Nanobody mutations against a Sphingomonadales NADH:quinone oxidoreductase

The target was an FMN-dependent NADH:quinone oxidoreductase from Sphingomonadales, or possibly one domain of it. The site lay along a helical stretch and took in the neighbouring strands and a loop.

Target sequence: MSERLLHVIGSPRGERSRSVKVAERLIEGLVAASPGASVETLNVCSAQLPALTGPVIEGRYALIEGREVADEVRAAWAQIGEAVAHFLSFDTIVFSVPMWNFGIPWQLKQYIDTITQPGMAFRVSETGVEGLGAGKRAILVASGALDIRAGTPGGELDHQVRFMQAWLGFIGITDVHVVHLRPTYGPPEAVEAAMAEAYASAEALVSDLSRASRV

Starting nanobody (VHH), numbered sequentially along the chain: QVQLVESGGGSVQAGGSLRLSCAASGSTLFIFRYGWFRQAPGKEREGVAALRPVLGIKYYADSVKGRFTVSLDNAKNTVYLQMNSLKPEDTALYYCAAGTPPFGGENAFENFDYWGQGTQVTVSA

This is the structural model for those sequences.
Amino acid sequence: MSERLLHVIGSPRGERSRSVKVAERLIEGLVAASPGASVETLNVCSAQLPALTGPVIEGRYALIEGREVADEVRAAWAQIGEAVAHFLSFDTIVFSVPMWNFGIPWQLKQYIDTITQPGMAFRVSETGVEGLGAGKRAILVASGALDIRAGTPGGELDHQVRFMQAWLGFIGITDVHVVHLRPTYGPPEAVEAAMAEAYASAEALVSDLSRASRV
Amino acid sequence: QVQLVESGGGSVQAGGSLRLSCAASGSTLFIFRYGWFRQAPGKEREGVAALRPVLGIKYYADSVKGRFTVSLDNAKNTVYLQMNSLKPEDTALYYCAAGTPPFGGENAFENFDYWGQGTQVTVSA
């Protein structure tokens, strides 16, 4: 079976971003280990996602009930549905995520809000919530200007990886791996060491995942 | 209803460039994929390039990667195919196509509902 990979770029810097460079090395390794694998790239900063305005949200209820809505509202929900179906069509999703204000960039959050829709990415019942992303793998390449780590004075300020893990779990993706790239600011030798460590971690992860996929 | 009108075809020597245009009109809000296809005499029509307007994702046939670029001007509802480093084997009738919902296929070159008339591209050796 040919694996389908999606590279979601959450950085407005695109290919110049350090997290993108690390993710590309990781993806090259995954593709090399999986004959026939394919890769698509989505830069959320280049997407033209529909705004989730009051009328658009209200129109969801009208559409569910079979009532008429304005063409613009109907098009917005078709666009949302297409984006969700696209995301769910991949086996492995690699995210390039810089840390912005202890969290994720707003453009990535907009994409997440667009695709995280009831009846599409998750289902709600009287017994709870079921994510519809089961069986998928996610890999986070998480970068940050500061070296914020668990067990350090700043470690509890990490809402970047914690948010991504919570969201992925909510939509049913529990096979989640993280490659850290930090610090990306400071003395040049510290930044270069962080890059080298991130590349080494990416290569080790590829090796681990490739062994697990051999059947 | 969607209407698609191609322009920009012509004759060029190998190594040259052409830019095809496709103007879309009508119910363009519901176009979720544009495609460029081509058909050489005696051959089946094949996909060349495709674009998802909302996500901004672009797709290319292996034979044109690195030489052709698809793009969209949303304000003009016009999709372009920039063709560089043209080869005689690129000679074909080029078609613009558009897809509308329901759109569920994973193949970038399937499920197109509307087609233009085609514009001829001829590349001489």

All structures and binding outcomes here came from computation, and none was measured. A script chose each mutation and applied it to the running best, which was initially the starting nanobody.

1. F103Y, in CDR3, left predicted affinity about the same. The binder's Phe103 had no steady contact with the target, while the tyrosine lay against target Glu82 and Ala85. That extra packing brought no clear benefit, so the starting design remained the running best.

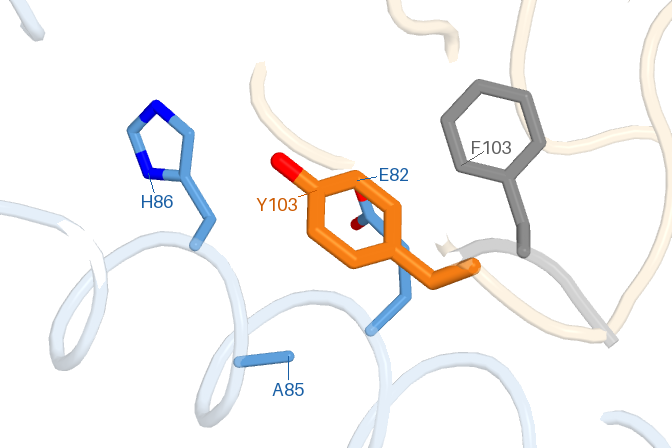
F103Y near target Glu82, Ala85 and His86, with the old side chain gray, the new one orange and target residues blue. Each close-up shows one of several predicted models, with close polar atoms joined by dashes; some don't hold up in repeat predictions, and the text doesn't count them.

2. F32L, in CDR1, was predicted to bind better. Phe32 had rested on target Ala78, and leucine kept that contact while also reaching Gln79 and Glu82. A smaller, branched side chain probably settled against this helix more easily than a flat ring. This variant became the running best.

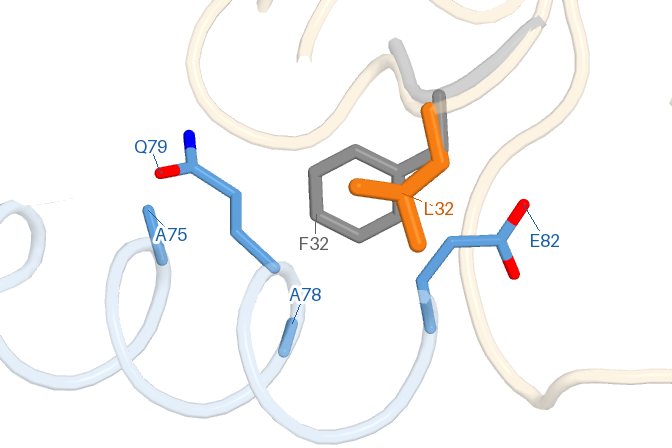
F32L beside target Ala75, Ala78, Gln79 and Glu82.

3. Y59W, in CDR2, gave a large predicted loss and was dropped. Tyr59 had packed against target Glu40 and hydrogen-bonded to it, but the variant could not be placed on the target with confidence. Tryptophan is bulkier and lacks the hydroxyl, so it may have both crowded this strand and lost the bond.

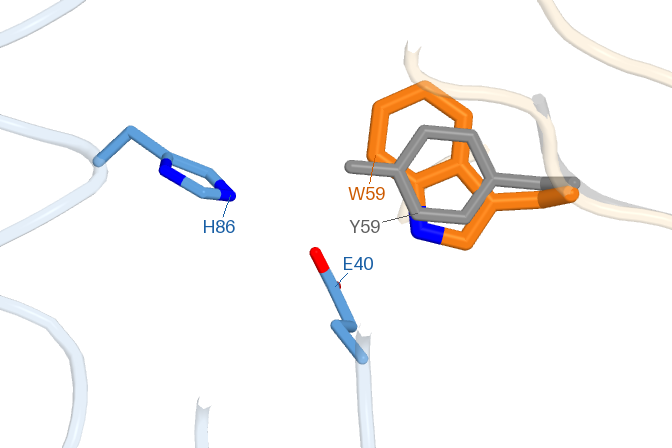
Y59W laid onto the earlier design's pose, with target Glu40 and His86.

4. With R52L, in CDR2, predicted affinity decreased sharply. Arg52 had formed a salt bridge with target Glu82 and leaned on His86. Leucine has neither the charge nor the reach to pair with the glutamate, which may explain why no reliable binding mode emerged. Arginine stayed.

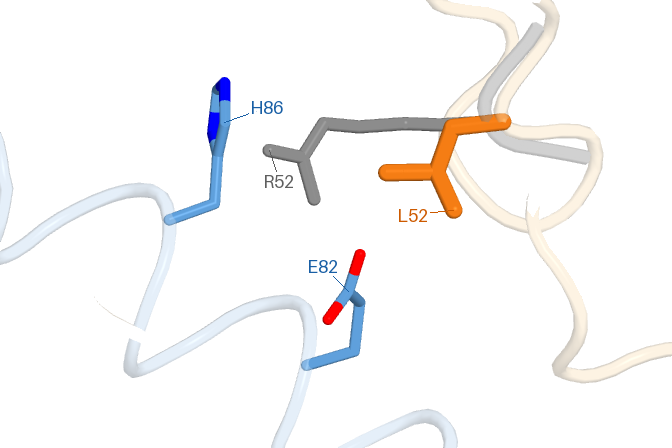
R52L superimposed on the earlier design's pose, near target Glu82 and His86.

5. L55Y, also in CDR2, underperformed badly in silico. Leu55 had sat against target Leu42, Ala83 and His86, a largely nonpolar patch between strand and helix. The variant's placement was uncertain, and a long ring with a polar tip was plausibly too much for that space. Leucine was retained.

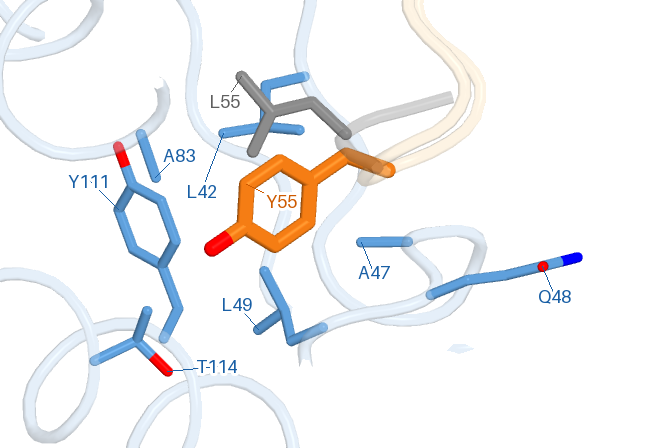
L55Y laid onto the earlier design's pose, among target Leu42, Ala47, Gln48, Leu49, Ala83, Tyr111 and Thr114.

6. V54Q, one position earlier, was predicted to bind far worse and was set aside. Val54 had made a backbone-to-backbone hydrogen bond with target Gln48 while its side chain touched Leu49 and Gln79. With glutamine, there was no dependable model of the complex. Losing valine's compact, branched shape may have disturbed both the packing and the backbone pairing.

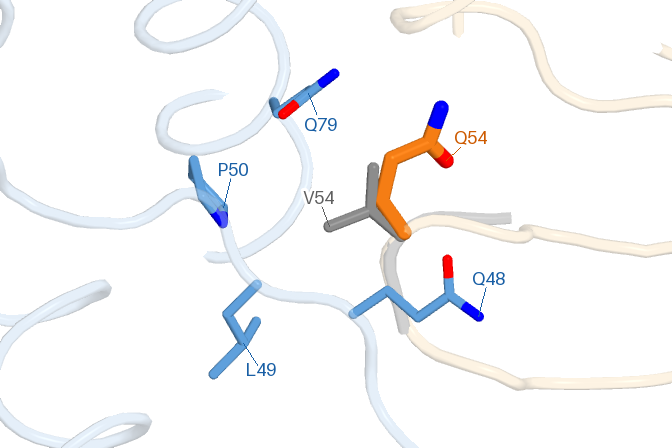
V54Q overlaid on the earlier design's pose, with target Gln48, Leu49, Pro50 and Gln79.

7. For V54L, predicted affinity was much lower, and the running best stood. Leucine preserved the hydrophobic character but gave no trustworthy pose. It is longer than valine and branches farther from the backbone, so the fit against target Leu49 and Gln79 seemed to depend on shape as well as greasiness.

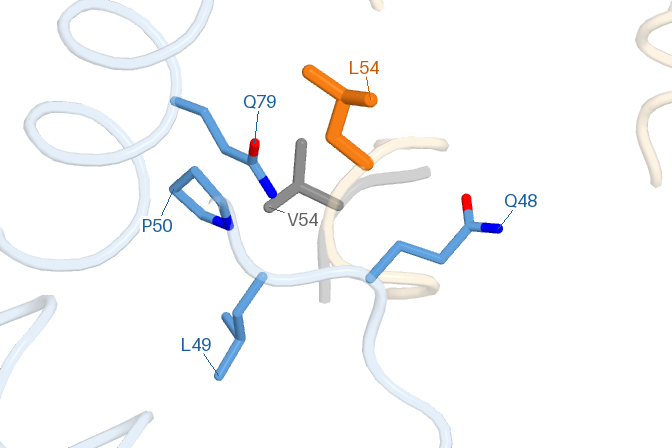
V54L next to target Gln48, Leu49, Pro50 and Gln79.

8. V54A produced a large predicted loss and was discarded. This variant also lacked a convincing docked position. Alanine should not crowd anything, so excess bulk could not be the whole story at this position. Valine's methyl groups probably filled the space by target Leu49 and helped hold the backbone against Gln48.

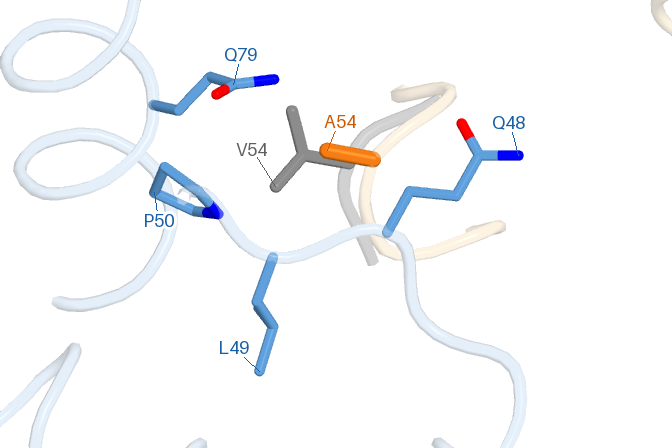
V54A beside target Gln48, Leu49, Pro50 and Gln79.

9. With E106P, in CDR3, predicted affinity increased. Glu106 had formed a salt bridge with target Arg4 and packed against both Arg4 and Ser89, whereas proline kept only the Arg4 packing. Elsewhere, the binder's Phe103 came to rest on target Ala85, and its framework Asn74 lost a hydrogen bond to Gln48. Proline may have stiffened the loop in a useful shape, outweighing the lost polar interactions. The mutation was carried forward.

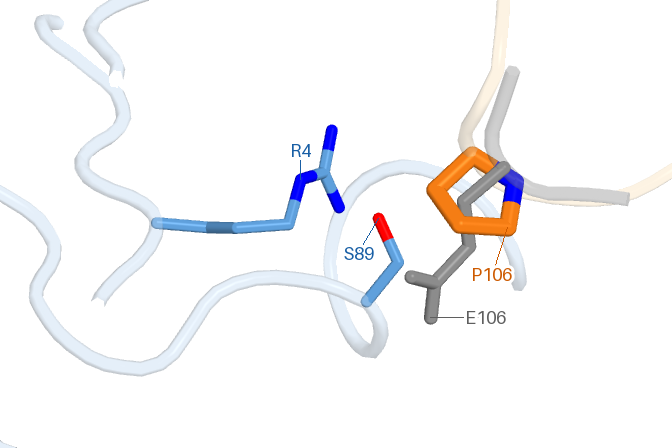
E106P with target Arg4 and Ser89.

10. V54E, back in CDR2, was predicted to bind much worse and was not kept. The contacts that valine made with target Gln48, Leu49 and Gln79 gave way to an unresolved binding mode. A partly buried charge would be costly here, but since neutral replacements had fared similarly, the loss of valine's shape was the simpler inference.

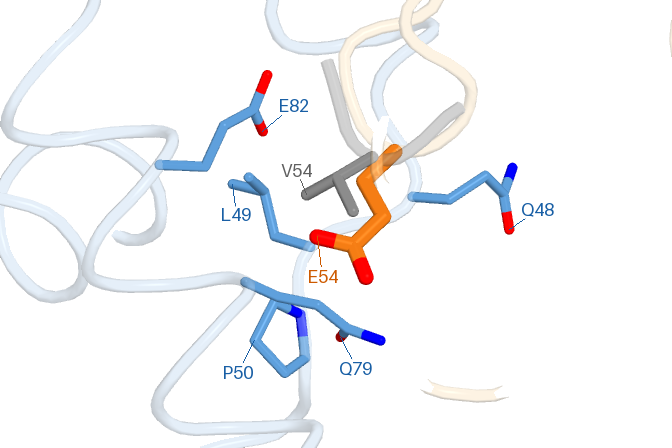
V54E laid onto the earlier design's pose, near target Gln48, Leu49, Pro50, Gln79 and Glu82.

11. I57H, in CDR2, underperformed the running best by a wide margin in silico. Ile57 had packed on target Leu42 and His86, sharing that patch with the binder's Leu55. The histidine variant could not be docked reliably, perhaps because a flat, polar ring covers a leucine less well than a branched aliphatic chain does. Isoleucine remained.

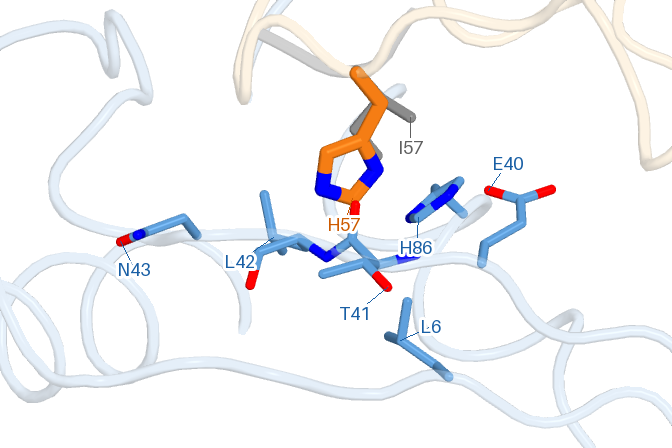
I57H superimposed on the earlier design's pose, with target Leu6, Glu40, Thr41, Leu42, Asn43 and His86.

12. P101K, in CDR3, brought a predicted gain and became the running best. Pro101 had only grazed target Ala78, and lysine made no lasting contact, so its own interactions did not explain the result. Elsewhere, the binder's Leu29 picked up packing on target Ala75 and Leu32 on Ala78, while Phe103 traded Glu82 for Ser89. Removing the proline may have let the loops resettle.

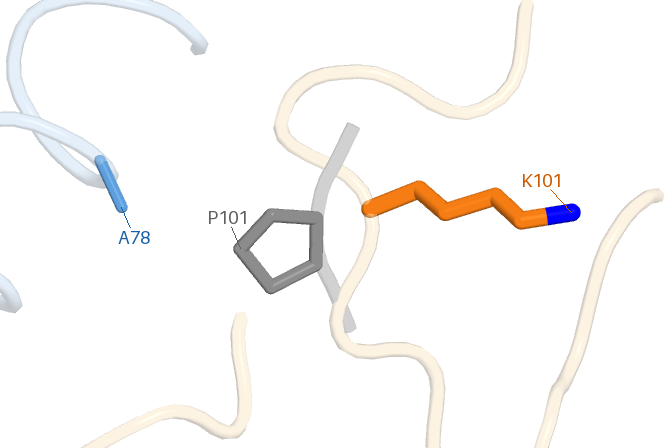
P101K near target Ala78.

13. F103Y, now made on the updated running best, was predicted to bind better. Phe103 had been lying against target Ala85, His86 and Ser89, and Tyr103 instead made a backbone hydrogen bond to Glu82. The binder's Arg33 also gained packing and a salt bridge with Glu82, and its Pro102 met target Gly81. The benefit may have come from this wider rearrangement. The same mutation had been neutral in the first variant, so its value apparently depended on the changes made since. It was kept.

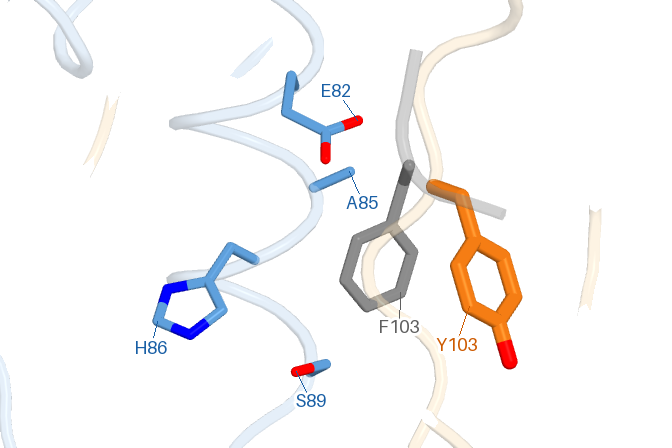
F103Y with target Glu82, Ala85, His86 and Ser89.

14. With L32M, in CDR1, predicted affinity was lower. Methionine touched the same target residues as leucine (Ala78, Gln79 and Glu82), so the contacts alone did not account for the difference. Its more flexible, unbranched chain may have fitted less snugly or cost more to hold still. Leucine stayed.

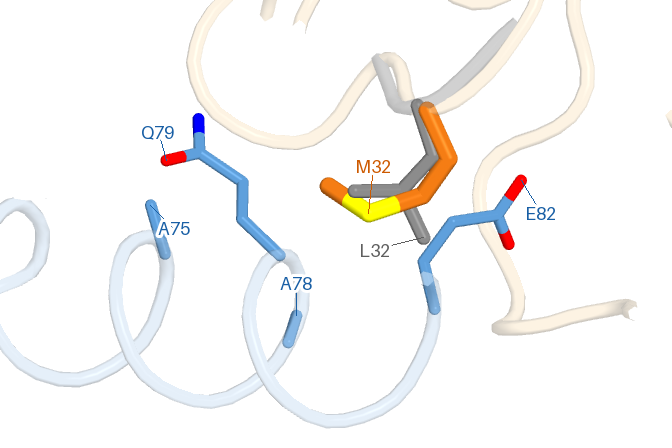
L32M beside target Ala75, Ala78, Gln79 and Glu82.

15. G104S, in CDR3, resulted in a predicted loss and was dropped. Gly104 had made a backbone hydrogen bond to target Ser89. Serine made one to Arg4 instead and packed on Ala85, while the binder's Pro102 lost touch with target Gly81. Glycine allows backbone angles that other residues resist, and the loop may have needed that freedom.

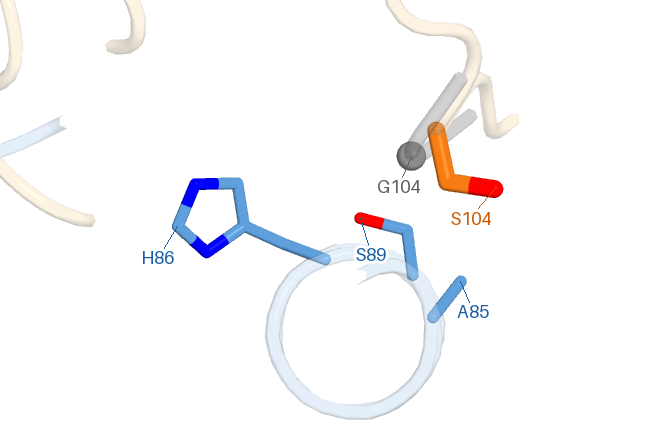
G104S with target Ala85, His86 and Ser89.

The best design overall came from variant 13 and carried F32L, P101K, F103Y and E106P. It was predicted to bind far better than the starting nanobody, with a confidently modelled interface.

Final sequence: QVQLVESGGGSVQAGGSLRLSCAASGSTLFILRYGWFRQAPGKEREGVAALRPVLGIKYYADSVKGRFTVSLDNAKNTVYLQMNSLKPEDTALYYCAAGTKPYGGPNAFENFDYWGQGTQVTVSA

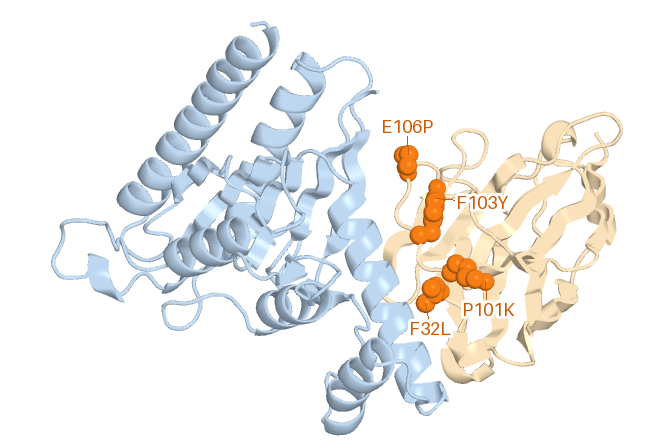
The whole final complex, with the target pale blue, the binder pale orange and side chains that differ from the start shown as orange spheres.

Against this target, the predictions favored an intact CDR2 as the core of the interface. That meant Arg52 for its charge pairing with target Glu82, a compact Val54 at the Gln48–Leu49 loop, aliphatic Leu55 and Ile57 over Leu42 and His86, and Tyr59 to hydrogen-bond with Glu40. Every replacement tried at these positions caused a large predicted loss, including smaller, larger, polar and charged substitutes for the valine.

In CDR1, the predictions preferred leucine at 32 to phenylalanine or methionine against target Ala78, Gln79 and Glu82. The binder's Leu29 and Phe30 covered the helix around Asp71, and its Arg33 added positive charge at Glu82, though none of these was varied.

In CDR3, loop shape seemed to matter more than added side-chain contacts. The favored combination was lysine at 101, tyrosine at 103 once the other mutations were present, glycine at 104 by target Ser89, and proline at 106 against Arg4, where a salt bridge was dispensable. The changes the predictions argued against were a side chain at 104, loss of the arginine at 52, and any of the tested alterations to the close packing of CDR2.